Researcher: A tyrosine on one of the target's strands sits against two helices of our 93-residue minibinder. The target is a bacterial RNA polymerase alpha subunit C-terminal domain-containing protein.

Target sequence: MKKKVSSTNRRVCSEGHIFYKSTDCPTCPVCEAAKKPIDGFLSLLSAPARRALENSGIKTAAQLAKRTEAEILQLHGMGKATIPILRSVLKSNKLSFRK

Starting binder: SPENMSLKELVDSIVQKQKEMGYGGTPAEYEELFRYFEEAISQLEKLEDKDLLEEYAIRLMDVLNFIEENGSPLHARKAREFSEKLIELLENQ

Modelled complex:
């Protein structure tokens, strides 16, 4: 008899999403992903990078352009891999980081 | 190259790559990581050992869950696509 799919690793959240985890962490990845911004440039960023900008009052490309690249990179949770993404966003809006 | 790697090597490499990337992976690093996932899932589809299938699928989904929870919306959507394939493999046993 083939063993049934392990019920100890299989999870179903209150919204009915099925997910598997090796630990007992109850966080549903589908529900967490649904909290992300749907559009705008913040939707292009990882959660830590998005939070870093939001906590600094940056929600638009124009606001982003008021800061230097170094200032952005120093924000807690901001990885250097995010900088090329932000540069592309600014360029698409005919902006650049403050000098 | 991922097509020349065993399933164990692929899964171990995926776990290690994600640990190294953490919250800060580059687009190129994600692209390479997802190529590894494509190959790993292809090999899992052919695997007859159901216990080993479950073990590897769950290890892979731990990585995908992290990406879905913490990554950009683009990467989260890709991670969901891979997770759905793995869930299908587990649920159809």

How do they meet?

Modeller: The structures and binding effects here all come from computation, not measurement. That tyrosine, target Y20, touches binder I58, M61 and N65 on helix 3, and I87, L90 and E91 on helix 4. The binder's turn between these helices lies against target K36 and the stretch from S43 to A47. Each mutant is compared with the parent, the best design so far.

Researcher: What comes of G to W at position 24 with G to I at position 71?

Modeller: The mutant ranks about level with the parent, which stays. Both are loop positions. G24 only grazes target A81, whereas W24 lies against G77, M78 and G79, so added contact need not help. I71 keeps the glycine's backbone hydrogen bond to target K36, while binder E68 gains one and A76 loses touch with that lysine.

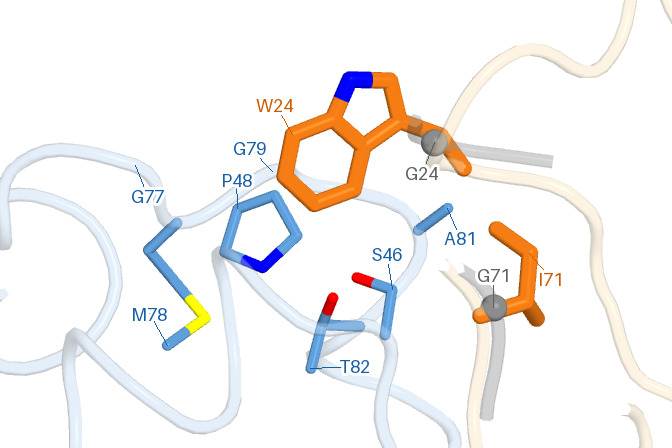
G to W at position 24 and G to I at position 71, with old side chains gray, new ones orange, and target residues including S46, M78 and A81 blue. In every panel, a dashed line is a polar contact in that particular model; the text follows the consensus of the predictions, so the two can differ.

Researcher: And E to L at position 69 with L to H at position 90?

Modeller: That ranks lower. E69, on helix 3, forms a salt bridge with target K21 and touches T27, P29 and E32, while L90 rests on target Y20. The mutant has no reliable pose, but leucine cannot pair with a charge and histidine is a more polar partner for the ring, so either could be responsible.

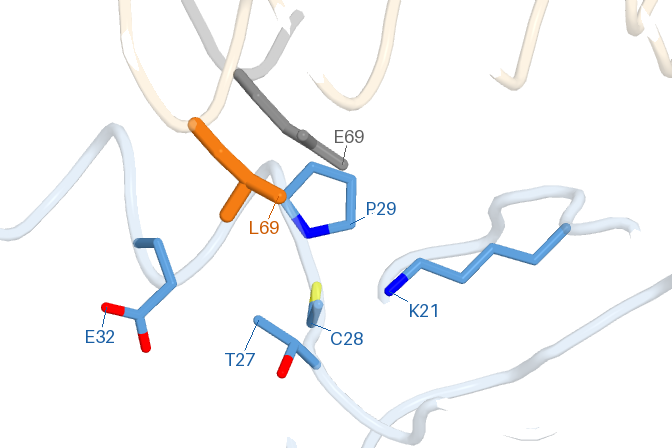
E to L at position 69, beside target K21, T27, P29 and E32.

Researcher: What about E to Y at position 69 and S to N at position 72?

Modeller: This pair also ranks lower. Tyrosine gives up the charge facing target K21, and asparagine enlarges a loop serine that touches target L45. The missing salt bridge is a plausible cause, though the new contacts are uncertain.

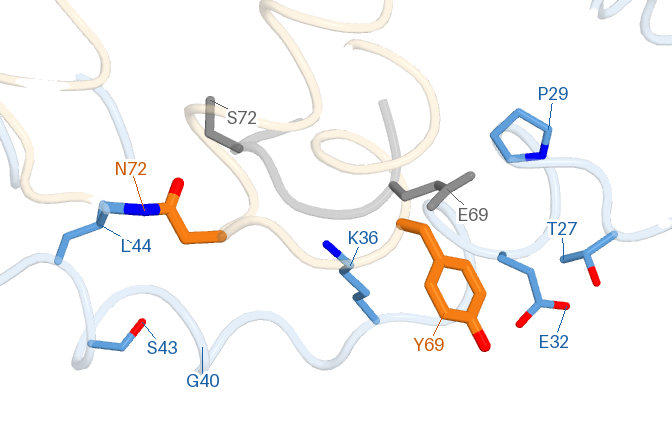
E to Y at position 69 and S to N at position 72, near target P29, K36 and L44.

Researcher: How does E to I at position 68 fare with N to H at position 70?

Modeller: It ranks below the parent. At the end of helix 3, E68 touches target P29, and N70 hydrogen bonds to target A47, backbone to backbone. The mutant cannot be placed with confidence. Isoleucine, branched close to the backbone, or the histidine ring may fit this helix end poorly.

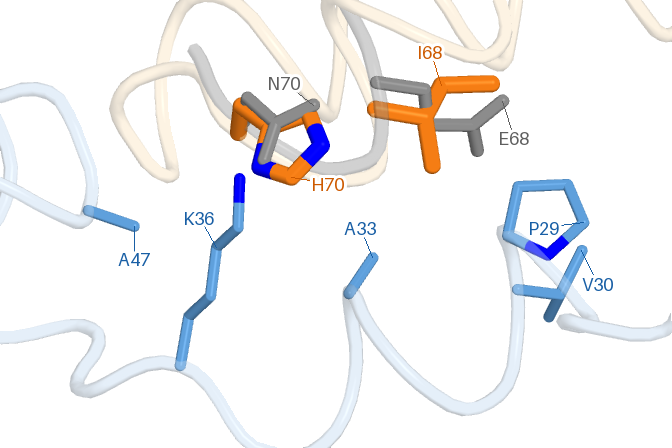
E to I at position 68 and N to H at position 70, with target P29, K36 and A47.

Researcher: Suppose we combine E to I at position 54 and E to W at position 69?

Modeller: The result ranks lower. E54, earlier in helix 3, has no lasting target contact, so suspicion falls on replacing target K21's acidic partner with a bulky neutral ring. No dependable pose confirms that.

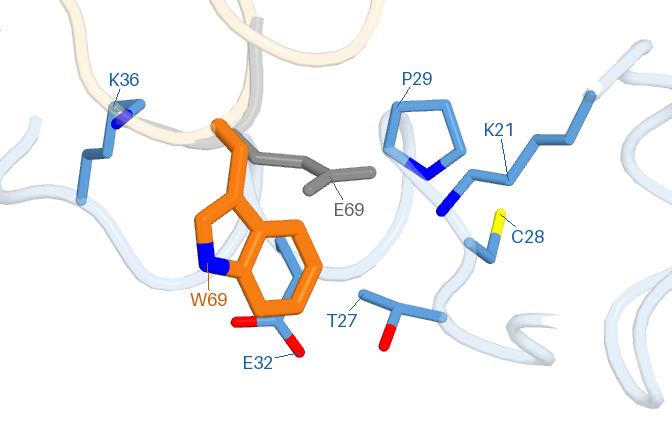
E to W at position 69, laid onto the parent's pose near target K21, P29 and E32.

Researcher: And G to Y at position 71 with A to L at position 76?

Modeller: The ranking is essentially unchanged, and neither is kept. Y71 touches target S46 but loses the backbone bond to K36. On helix 4, L76 adds target A33 to alanine's contact with K36. Meanwhile binder N65 leaves target P29, and binder P73 leaves target K36, so gains and losses may cancel.

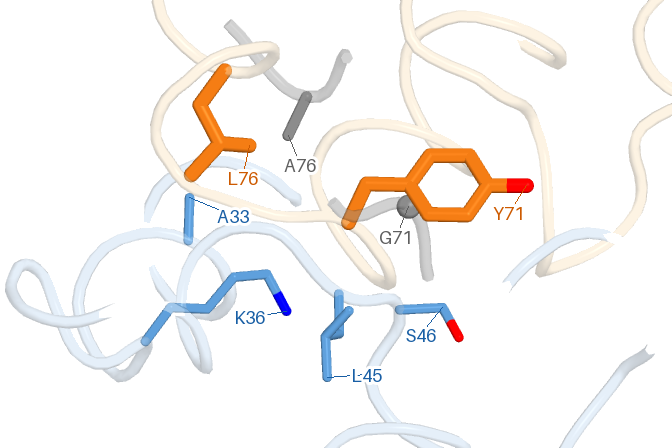
G to Y at position 71 and A to L at position 76, beside target A33, K36 and S46.

Researcher: What happens with N to S at position 65 and E to D at position 68?

Modeller: Together they rank lower. N65 hydrogen bonds to the backbone of target Y20 and rests against K21 and P29, sharing that proline with binder E68. Both replacements are shorter and may not reach, although the mutant's placement is unresolved.

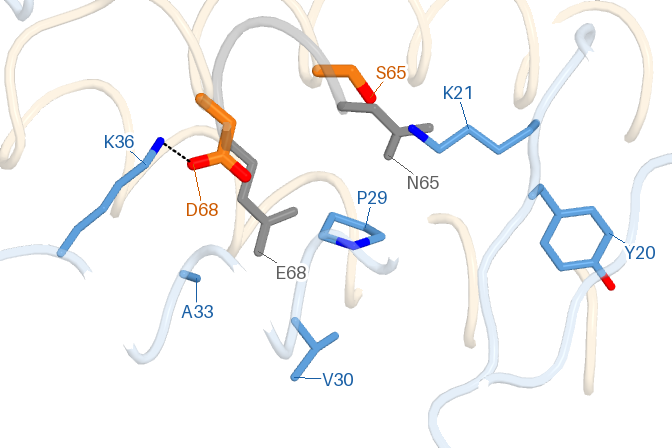
N to S at position 65 and E to D at position 68, near target Y20, K21 and P29.

Researcher: How about D to Q at position 51 with G to D at position 71?

Modeller: This ranks higher and becomes the parent. Position 51, on helix 3, has no steady target contact before or after. D71 keeps the backbone bond to target K36, and binder E68 adds another. That extra bond also appears in the I71 mutant without benefit, so contacts alone do not explain the gain. A negative charge near the lysine may help, but neither mutation is tested alone.

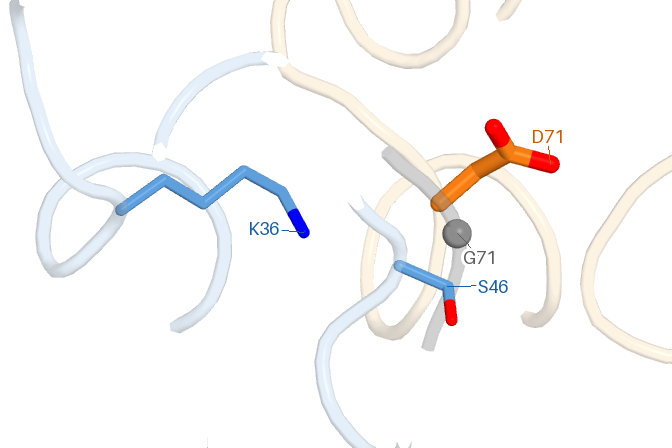
G to D at position 71, with target K36 and S46.

Researcher: And N to F at position 65 with I to W at position 87?

Modeller: That mutant ranks far lower. Phenylalanine cannot make asparagine's hydrogen bond to the target Y20 backbone, and tryptophan may crowd the spot where I87, on helix 4, meets target I18 and Y20. Without a trustworthy pose, both remain inferences.

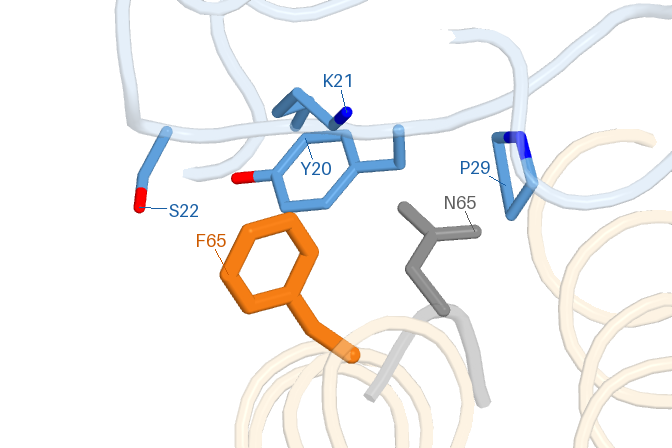
N to F at position 65, beside target Y20, K21, S22 and P29.

Researcher: What does Q to N at position 51 do alongside P to I at position 73?

Modeller: It ranks far higher, and both mutations carry forward. Position 51 still makes no steady contact. At the start of helix 4, I73 keeps proline's contacts with target K36 and S43 and adds a hydrogen bond between its backbone and that of S43. Binder S72 also reaches target L44. Proline lacks the amide hydrogen that isoleucine can donate, which plausibly explains the stronger predicted binding.

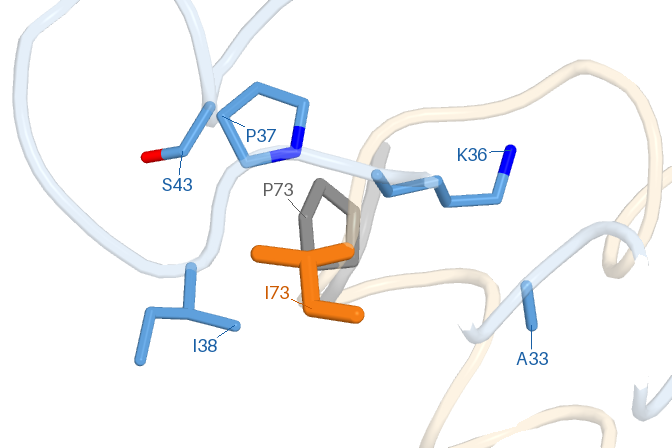
P to I at position 73, near target K36, I38 and S43.

Researcher: What about E to Y at position 69 with I to P at position 73?

Modeller: The pair ranks far below the new parent. Its contacts cannot be read reliably, but it removes both the charge that pairs with target K21 and the backbone donor facing target S43.

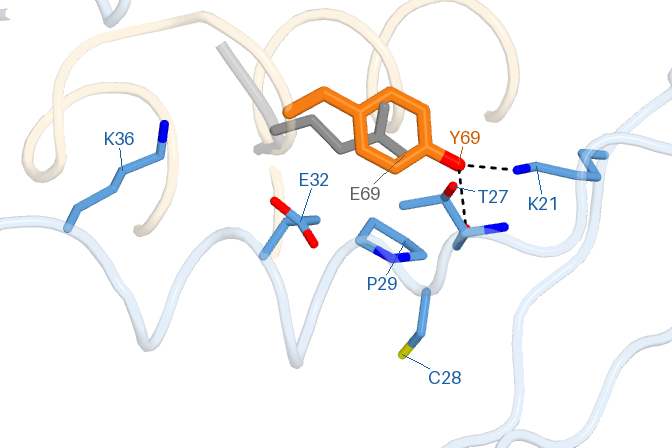
E to Y at position 69, with target K21, P29 and E32.

Researcher: And E to L at position 54 with E to M at position 68?

Modeller: This ranks lower. L54 gains a contact with target S6. M68 keeps target P29 and the backbone bond to K36, exchanging A33 for V30. These contacts do not explain the drop, though losing two negative charges near a lysine-rich target might.

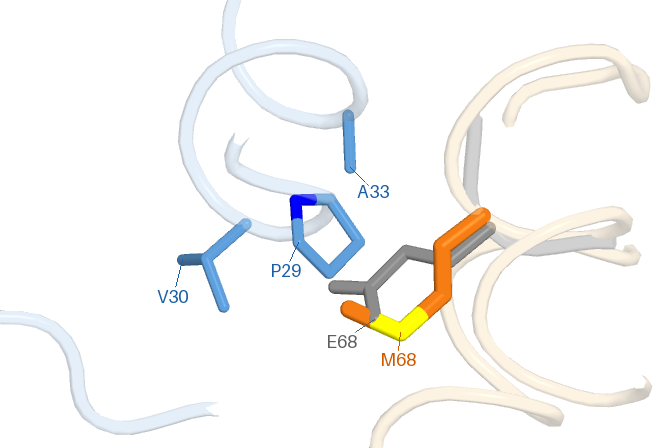
E to M at position 68, beside target P29, V30 and A33.

Researcher: How do E to D at position 69 and S to H at position 72 fare?

Modeller: They rank far lower, with no convincing pose. Aspartate keeps the charge but is one carbon shorter, so it may miss target K21 or lose glutamate's packing against T27, P29 and E32. Histidine could also be too large where S72 meets target L44 and L45.

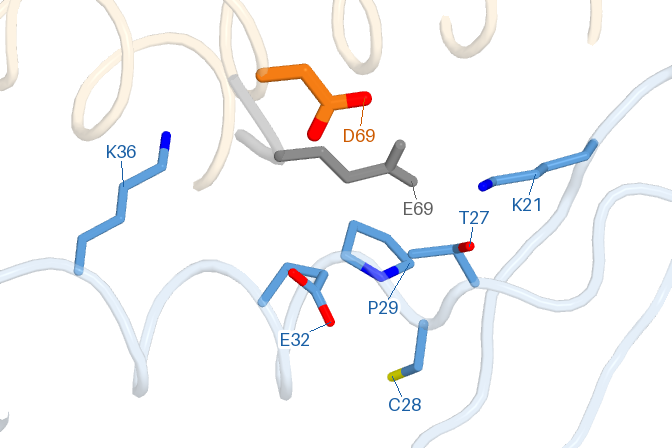
E to D at position 69, near target K21, T27, P29 and E32.

Researcher: What of N to W at position 65 with E to A at position 68?

Modeller: Again the mutant ranks far lower. Tryptophan replaces the small amide that bonds to the target Y20 backbone, and alanine trims a side chain touching target P29 and A33. The new arrangement is unclear, but position 65 has now fared poorly with both smaller and larger residues, suggesting a specific fit.

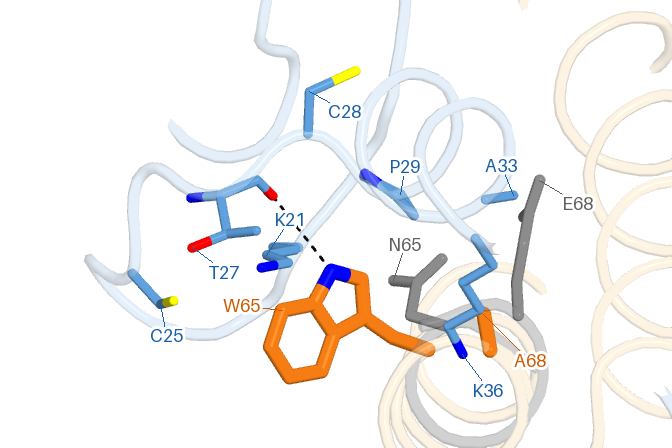
N to W at position 65 and E to A at position 68, with target K21, P29 and A33.

Researcher: And I to L at position 58 with I to P at position 73?

Modeller: It ranks lower. On helix 3, L58 retains target N9, Y20 and S22 and adds V5 and K21. P73 still touches target K36 and S43, but the backbone bond disappears, as does binder S72's contact with target L44. Those losses may outweigh the added packing.

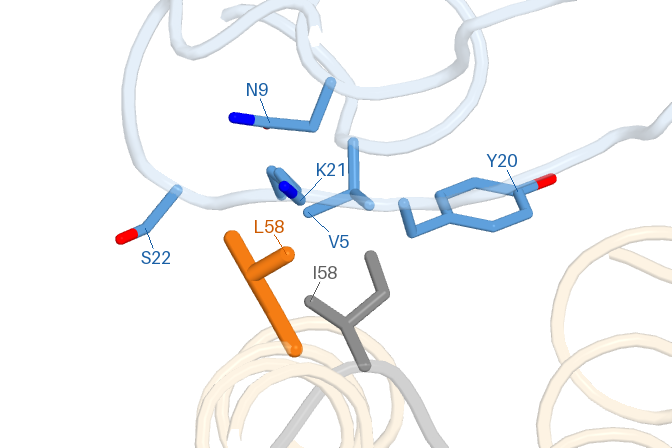
I to L at position 58, among target V5, N9, Y20, K21 and S22.

Researcher: What follows from N to S at position 70 with I to P at position 73?

Modeller: That combination ranks far lower. S70 preserves the backbone bond to target A47, while P73 keeps its packing but again loses the bond to target S43. Proline is the shared suspect, though the contacts do not explain why this drop is larger.

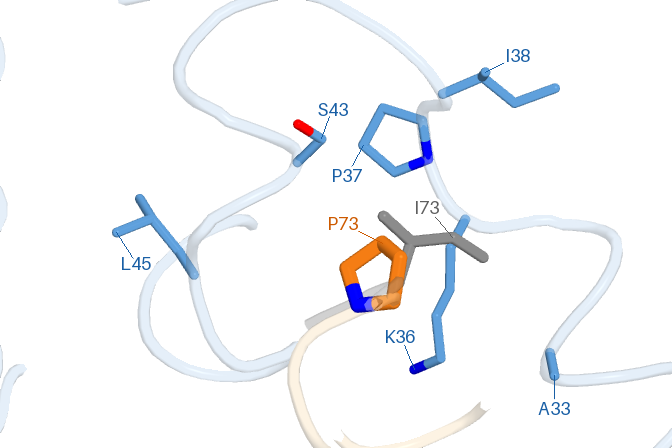
I to P at position 73, beside target K36, S43 and L45.

Researcher: Which design is best overall?

Modeller: The current parent, which ranks far higher than the start and has a confidently predicted interface. Its net mutations are D to N at position 51, G to D at position 71 and P to I at position 73.

Final binder: SPENMSLKELVDSIVQKQKEMGYGGTPAEYEELFRYFEEAISQLEKLEDKNLLEEYAIRLMDVLNFIEENDSILHARKAREFSEKLIELLENQ

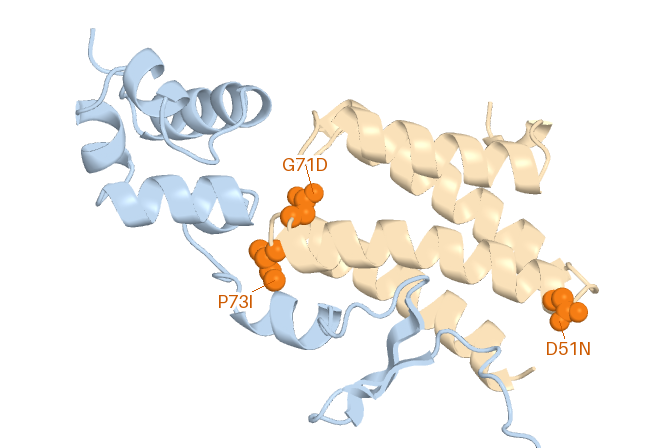
The whole final complex, with the target pale blue, the binder pale orange and side chains that differ from the start as orange spheres.

Researcher: So what does this target want from a binder?

Modeller: The predictions favor hydrophobic side chains around target Y20, supplied by binder I58, M61, I87 and L90. Polar partners flank them: binder D62 for target S22, binder E91 for target R10, a small amide at 65 for the target Y20 backbone, and glutamate at 69 for target K21. Around the turn, they favor acidic residues at 68 and 71 near target K36, a small residue at 72, and one at 73, such as isoleucine, that both packs and offers a backbone hydrogen to target S43.

Because the mutations come in pairs, individual preferences remain inferences. Still, the predictions argue against replacing binder N65, E68, E69 or N70, enlarging S72, or putting proline at 73, and they show no clear reward for simply adding bulk at the edges.